# Tuning a minibinder against a bacterial phosphoribosyltransferase

The binder covers a largely helical face of this bacterial phosphoribosyltransferase, where exposed aliphatic and aromatic side chains run into a neighbouring loop and charged residues line the rim. All structures and outcomes here come from computation, and nothing has been measured.

Target sequence: MRIISESEFAARIRALLADTRPNVGSVTGPGRSGAIAAVYASHILGVPFIPYGSKVPTHLGSLLIIDTAMESGATLRKAERRYAEASPVVLACYEEPPRVAFWYEARKPQRYRHENDNGPMWEVA

Starting binder, 93 residues: MSDEEKLFIPEEVAKLLLNANPGVDPKAAKVLKEKLKNGEFTYTLKEVRNAVVPEFKAIYGGEYENIKAEEIPDEDLLEFLEFLKNIVKRTKQ

Co-folded model of the target and the binder:
């Protein structure tokens, strides 16, 4: 499994959008990695970010649905059906999912321990 | 950190937060627009919490799926702001 940096991930998103030049007025992405990709895409394209599951204002035009990987395509097809009324354009950054070293990966073991102790107790003052 | 504590928010980060439609609280959107218009970069912690909620919830998910602005842990908030600053850096080049 390939591990990539956030910088490499950002560069891939820029390249994908430069190559495809989607004509969209908003962007969303399913799941955590899709949401991250969508926030990047929102900033790059200068269009609103729509939290996945939220209604898309019709005046914004077509919706970009972006995710990190295509895999089987099931997640993106479900997202496309969910947003059919927004004339969605679907993009995936990779065919197979890489592991992206996001900032929250270092904190993941804390989330599985049944307590909100994310390290030193001072962090939620 | 108290809600009155001040944070510096770069202009491009504030624009990124304003783009989080439709989840941005109308009061938070108004604050962002006014500060951007006036060239102001200092926000209270409360203002920042209210502005980040839509993107924060979408990205953190899970235990934070229904989190309210006042419930965001300070450490997570500051780390998330650093992530947004890095988006700006990584996408300008």
């Amino acid at each position: 499994m390939r591990i990539i940096s956030e910088s490499e991930f950002a560069a891939r998103i820029r390249a994908l959008l430069a190559d495809t030049r989607p004509n969209v007025g908003s962007v969303t992405g399913p799941g955590r990695s899709g949401a991250i990709a969508a926030v990047y895409a929102s900033h790059i394209l200068g269009v609103p970010f729509i939290p996945y599951g939220s209604k898309v204002p019709t005046h914004l035009g077509s919706l970009l649905i972006i995710d990190t990987a295509m895999e089987s395509g099931a997640t993106l097809r479900k997202a496309e059906r969910r947003y059919a009324e927004a004339s969605p354009v679907v993009l995936a950054c990779y065919e197979e999912p890489p592991r992206v070293a996001f900032w929250y990966e270092a904190r993941k073991p804390q989330r599985y321990r049944h307590e909100n102790d994310n390290g030193p107790m001072w962090e939620v003052a | 950190m108290s809600d009155e504590e001040k944070l510096f928010i770069p202009e491009e980060v504030a624009k990124l937060l304003l783009n989080a439609n439709p989840g941005v609280d109308p009061k938070a959107a108004k604050v962002l627009k006014e500060k951007l218009k006036n060239g102001e970069f200092t926000y209270t912690l409360k203002e920042v919490r209210n502005a980040v909620v839509p993107e924060f919830k979408a990205i953190y998910g899970g235990e934070y799926e229904n989190i309210k602005a006042e419930e965001i842990p300070d450490e997570d908030l500051l780390e998330f702001l650093e992530f947004l600053k890095n988006i700006v850096k990584r996408t300008k080049q």

At the start, the binder's first, third and fourth helices rest on target A35, I36, V39, Y40, H43, F49 and W103, with salt bridges to target E6 and R107. Each step mutates the working design, meaning the best so far, and is compared with it.

## Step 1: E to T at position 5

Binder E5 sits in a loop with no lasting target contact. Here the mutation keeps predicted binding steady, and it is not kept. T5 makes no lasting contact either, which probably explains the indifference, although the pose shifts.

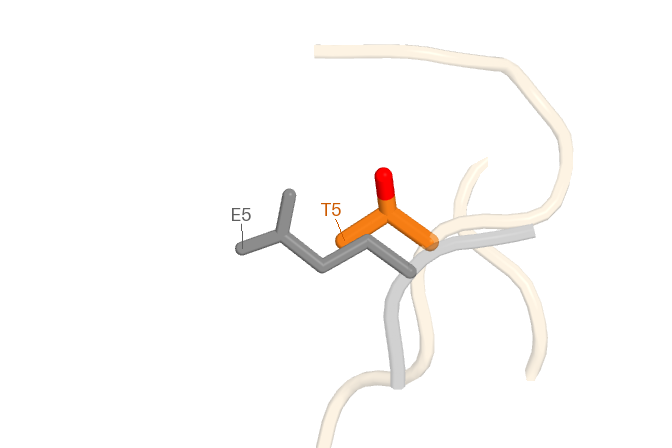
E to T at position 5, with the old side chain gray and the new one orange; target residues, blue in these close-ups, are too distant to appear. Throughout, dashed lines are the polar contacts of just the one model drawn; the discussion ignores those that don't recur across predictions.

## Step 2: E to D at position 55, R to K at position 90

Binder E55, in helix 3, lies against target F49. Binder R90, in helix 4, touches target E6, S7 and A10, forms a salt bridge with E6, and hydrogen bonds to Y40 and, through backbone, R14.

The predicted result is a large setback, so both are discarded. The variant has no reliable pose to inspect. Both mutations preserve charge but shorten the reach, and either could be responsible.

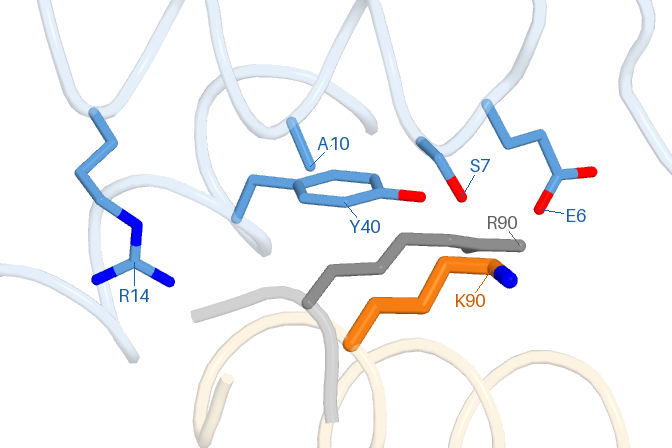
R to K at position 90, with target E6, S7, A10, R14 and Y40.

## Step 3: A to M at position 58, G to H at position 61

Binder A58, in helix 3, touches target F49, while loop residue G61 has no regular partner. Predicted binding after these mutations is sharply reduced, and neither is kept. No convincing pose emerges. Methionine may crowd F49, or the loop may need glycine's flexibility.

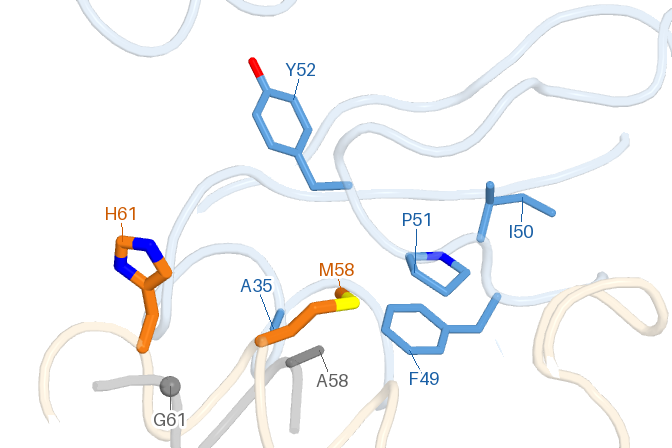
A to M at position 58 and G to H at position 61, with target A35, F49, I50, P51 and Y52.

## Step 4: I to V at position 59, R to E at position 90

Binder I59, in helix 3, contacts target A35, I36 and W103 and makes a backbone hydrogen bond to R32. Binder R90 holds its salt bridge to target E6.

This variant's modelled engagement with the target likely fades, and it is dropped. V59 loses A35. E90 hydrogen bonds to target S7 but gives up E6, A10 and Y40. Repulsion between E90 and target E6 is plausible, though this pair cannot establish it.

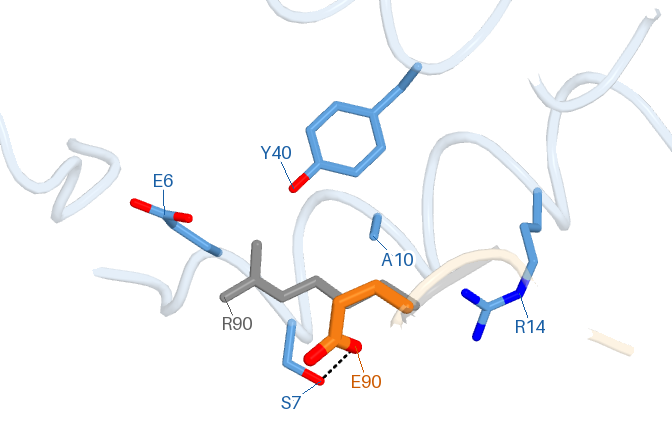
R to E at position 90, with target E6, S7, A10, R14 and Y40.

## Step 5: I to V at position 59

This time only binder I59 changes, at its site against target A35, I36 and W103. Here valine leaves predicted binding about level, and the working design stays. V59 retains those contacts and the bond to target R32, so the missing carbon seems dispensable. That points to E90 as the likelier problem in step 4.

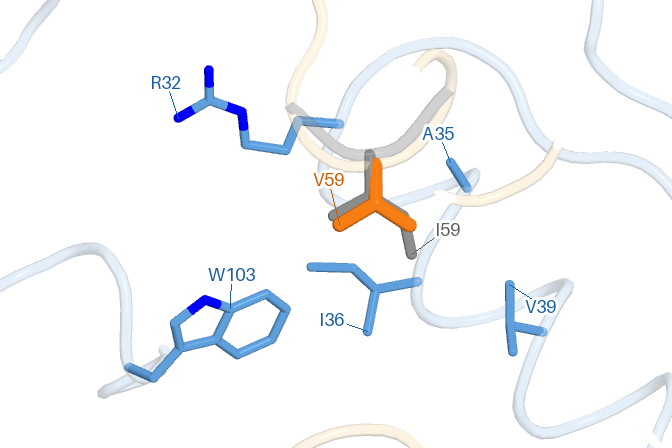
I to V at position 59, with target R32, A35, I36, V39 and W103.

## Step 6: N to D at position 21

Binder N21, in a loop, shares a backbone hydrogen bond with target F49. The computed verdict is a setback, so asparagine stays. D21 keeps that bond. A distant salt bridge from binder E75 to target R107 disappears, but it also vanished in neutral steps. The contacts offer no clear explanation, though a charge may be costly beside this nonpolar loop.

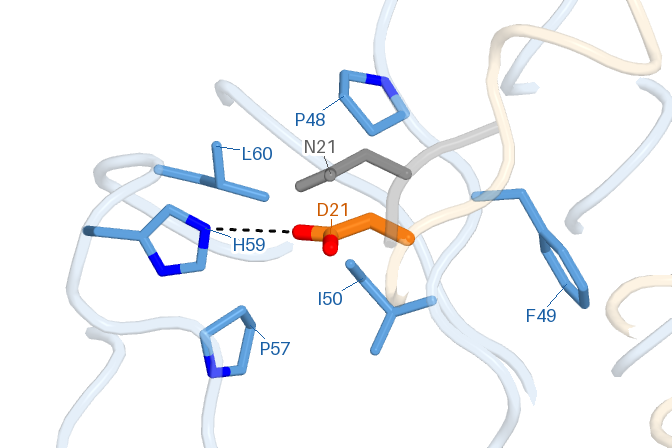
N to D at position 21, with target P48, F49, I50, P57, H59 and L60.

## Step 7: F to K at position 8

Binder F8, in strand 1, has no consistent target contact. Predicted binding after the mutation is improved, tentatively, and K8 joins the working design.

K8 pairs its backbone with E123 in the target's C-terminal tail, and binder F83 picks up target E6. The new hydrogen bond does not use the lysine side chain, so the benefit may be indirect, perhaps from letting the strand settle beside the acidic tail.

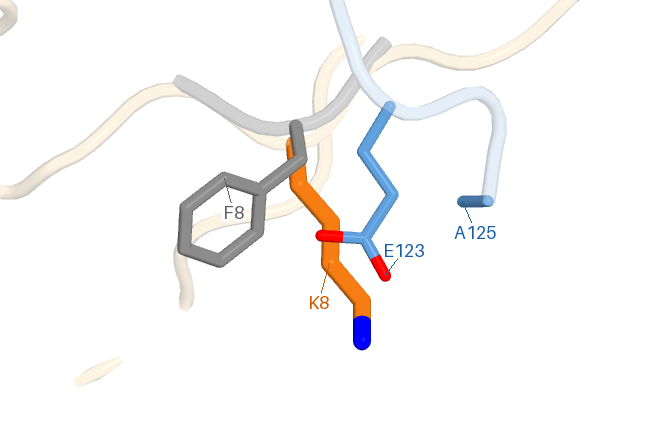
F to K at position 8, with the old binder laid onto the new pose, beside target E123 and A125.

## Step 8: R to L at position 90

Binder R90 now touches target E6 and A10, with a salt bridge to E6 and hydrogen bonds to S7 and Y40. The leucine variant's modelled engagement likely intensifies, and it becomes the working design.

L90 rests on target E6, S7 and A10 without those polar bonds. Elsewhere, binder A20 gains target F49, while binder Y60 loses its hydrogen bonds to target R32 and W103. Exposed polar bonds compete with water, so a compact, helix-friendly hydrophobe may be worth more here.

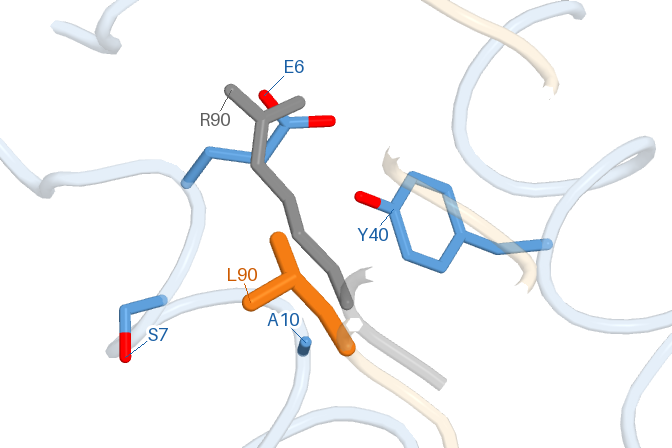
R to L at position 90, with target E6, S7, A10 and Y40.

## Step 9: G to Y at position 23, V to Q at position 24, E to Q at position 82

Binder loop residue G23 and helix 4 residue E82 lack stable contacts, while loop residue V24 touches target P51. Here the mutations raise predicted binding, and all three carry forward.

Y23 spreads over target P48, P57, H59 and L60 and hydrogen bonds to H59. Q24 keeps P51, and Q82 only grazes target Y112 and N118 through M121. An aromatic ring covering prolines and a leucine is an attractive explanation, but none of the mutations is isolated.

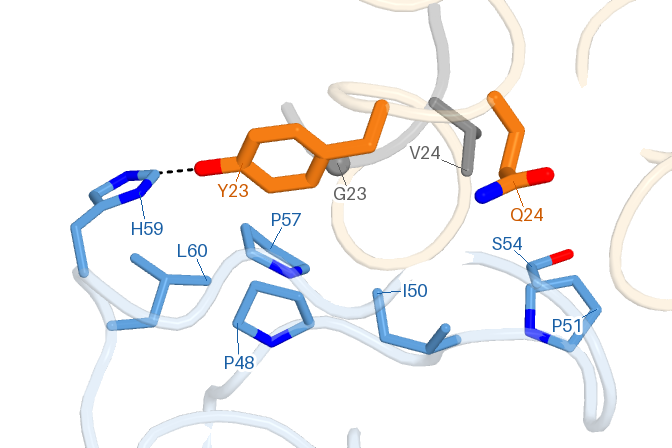
G to Y at position 23 and V to Q at position 24, with target P48, I50, P51, S54, P57, H59 and L60.

## Step 10: Q to R at position 24

Binder Q24 leans on target P51. The prediction for arginine is a major setback, and it is rejected. R24 makes no persistent contact. Binder Y23 moves toward target I50, S54 and K55 and loses its bond to H59, and binder N19 loses its backbone bond to target F49. The long, charged side chain appears to unsettle the whole segment.

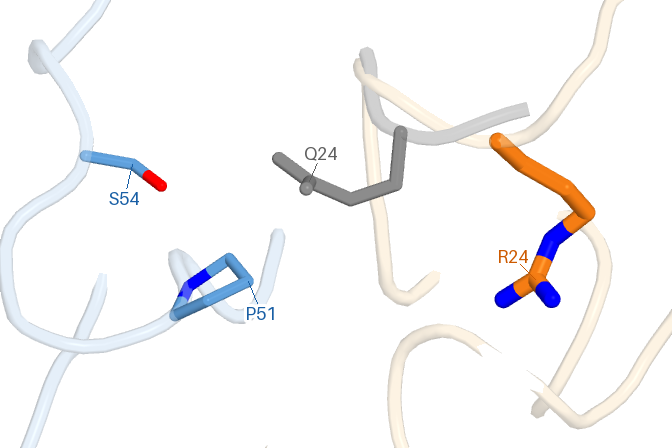
Q to R at position 24, with target P51 and S54.

## Step 11: N to L at position 19, I to V at position 59

Binder N19, in helix 1, touches target V47 and pairs backbones with F49. Binder I59 still sits on target A35, I36 and W103. Predicted binding after these mutations is tentatively improved, and both enter the working design.

L19 keeps the backbone bond and covers target G46, V47 and P48, while V59 lets go of W103. Valine alone was neutral in an earlier background, so leucine's fit to this nonpolar stretch is the likelier cause.

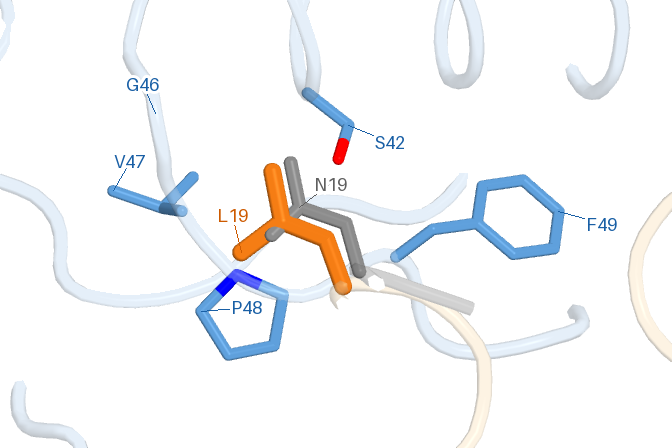
N to L at position 19, with target S42, G46, V47, P48 and F49.

## Step 12: L to M at position 16, A to T at position 20, E to L at position 63

In binder helix 1, L16 contacts target V39 and H43, and A20 contacts target F49. Binder loop residue E63 has no steady partner. The variant's modelled engagement likely remains steady, and it is not adopted.

T20 adds a hydrogen bond to the backbone of target F49, but binder L19 loses its own. M16 gives up target V39, and L63 stays unengaged. Gains and losses may cancel.

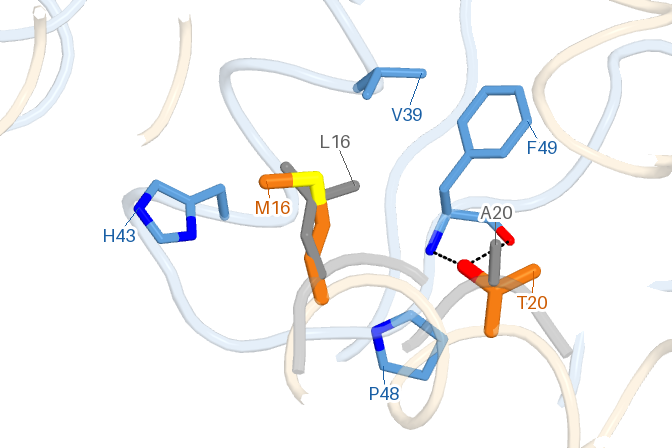
L to M at position 16 and A to T at position 20, with target V39, H43, P48 and F49.

## Step 13: P to W at position 10, P to W at position 54

Binder P10, in a loop, rests on target W122, and P54, in helix 3, just brushes target F49 and P51. Here the tryptophans lower predicted binding steeply and are discarded. No dependable pose remains. Either ring could clash, and removing prolines may also loosen the binder's local shape.

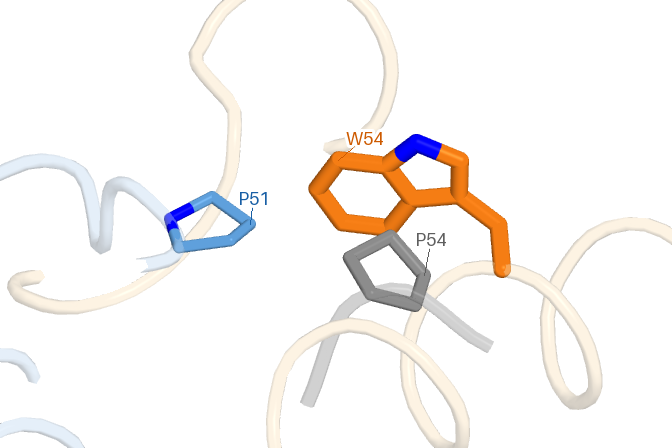
P to W at position 54, with the variant laid onto the earlier design's pose, beside target P51.

## Step 14: L to Y at position 78

Binder L78, in helix 4, touches target M121. The computed result is a neutral change, so leucine stays. Y78 contacts target W122 instead, apparently trading one hydrophobic partner on the tail for another.

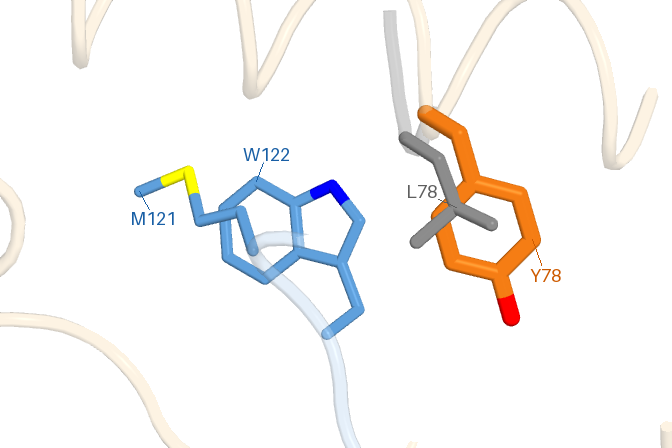
L to Y at position 78, with target M121 and W122.

## Step 15: Y to G at position 23, I to L at position 87

Binder Y23 covers target P57, H59 and L60, and I87, in helix 4, lies on target V39, Y40 and H43. Predicted binding after these mutations is reduced, tentatively, and neither is kept.

G23 loses its hold, and binder A20 and Q24 lose target F49 and P51, whereas L87 retains isoleucine's partners. This fits a useful role for tyrosine, although L87 could contribute to the drop.

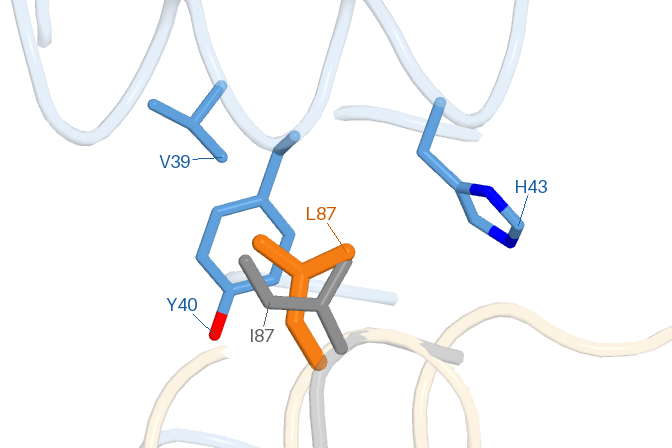
I to L at position 87, with target V39, Y40 and H43.

## Step 16: F to Y at position 83

Binder F83, in helix 4, nestles against target I36 and Y40. The tyrosine variant's modelled engagement likely weakens, so phenylalanine remains. Y83 keeps Y40 but exchanges I36 for W103. Its hydroxyl gains no hydrogen bond to the target and may push the ring off its hydrophobic seat.

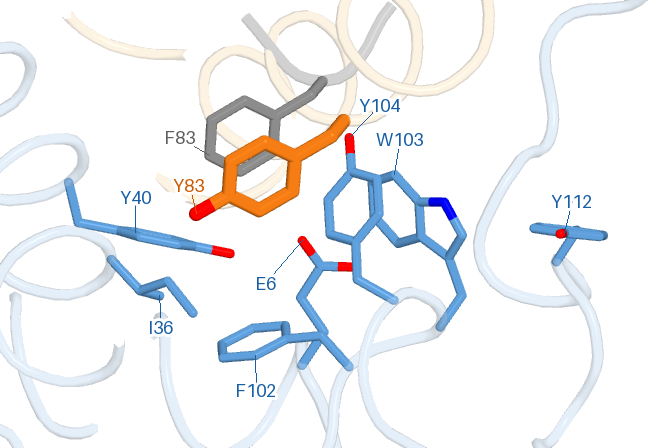
F to Y at position 83, with target E6, I36, Y40, F102, W103, Y104 and Y112.

## Step 17: T to N at position 42

Binder T42, in strand 2, touches the target's terminal A125. Here asparagine holds predicted binding steady and is not retained. N42 scarcely reaches A125, suggesting that this peripheral contact matters little.

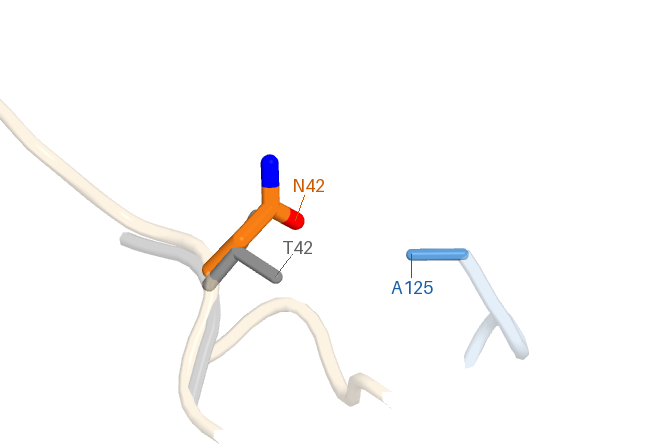
T to N at position 42, with target A125.

## Step 18: K to V at position 89, L to M at position 90

In binder helix 4, K89 has no lasting contact, and L90 lies on target E6, S7 and A10. The predicted change is neutral, and the working design stands. V89 stays unengaged, while M90 keeps E6 and S7 but loses A10. Binder K6, L7 and P10 gain contacts on the target's tail. Another nonpolar side chain seems acceptable at position 90.

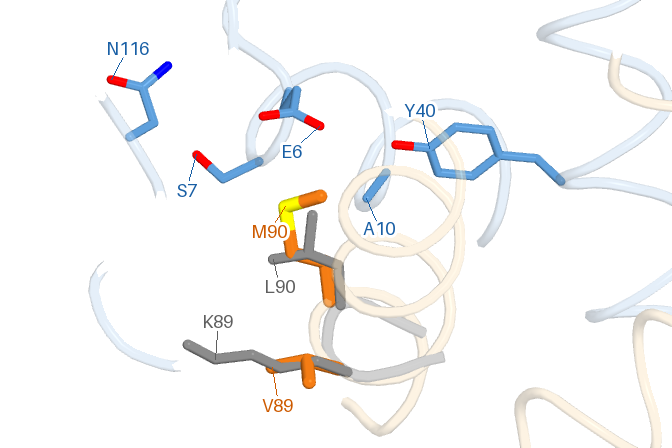
L to M at position 90 and K to V at position 89, with target E6, S7, A10, Y40 and N116.

## The resulting design

The best design comes from step 11 and carries K8, L19, Y23, Q24, V59, Q82 and L90. It is predicted to bind far better than the starting binder, with a confidently modelled interface.

Final sequence: MSDEEKLKIPEEVAKLLLLANPYQDPKAAKVLKEKLKNGEFTYTLKEVRNAVVPEFKAVYGGEYENIKAEEIPDEDLLEFLQFLKNIVKLTKQ

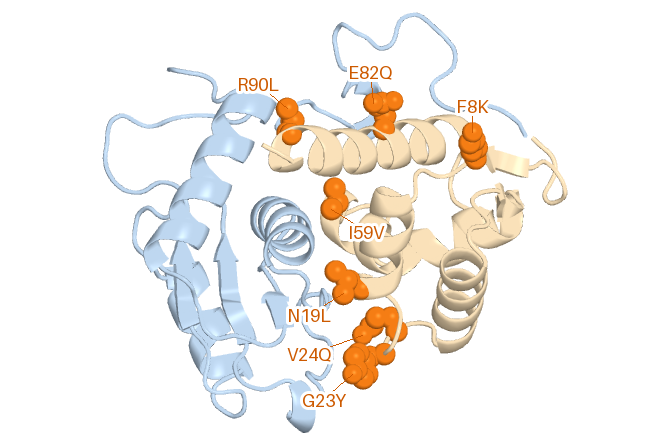
The whole final complex, with the target pale blue, the binder pale orange and side chains that differ from the start as orange spheres.

## What this target wants from a binder

The predictions favor nonpolar coverage of the target's helical face. Binder L16, V59, F83 and I87 cover target A35, I36, V39, Y40 and H43, with T91 hydrogen bonding to H43. Position 59 accepts valine or isoleucine, and position 83 prefers phenylalanine to tyrosine. At position 90, leucine outperforms arginine despite the lost salt bridge, and methionine appears tolerable.

Along the target's G46 to P51 loop, the favored designs have leucine at binder position 19, a backbone bond to target F49, and binder A20, E55 and A58 around that ring. Tyrosine at position 23 extends coverage to target P57, H59 and L60, with uncharged Q24 alongside. At the target's tail, binder K6 and K8 pair backbones with A125 and E123, while binder P10, L81 and K85 touch W122.

The predictions argue against aspartate at binder position 21, arginine at 24 and probably glutamate at 90. They also disfavor D55 with K90, M58 with H61, and W10 with W54, although the blame within each pair is unresolved.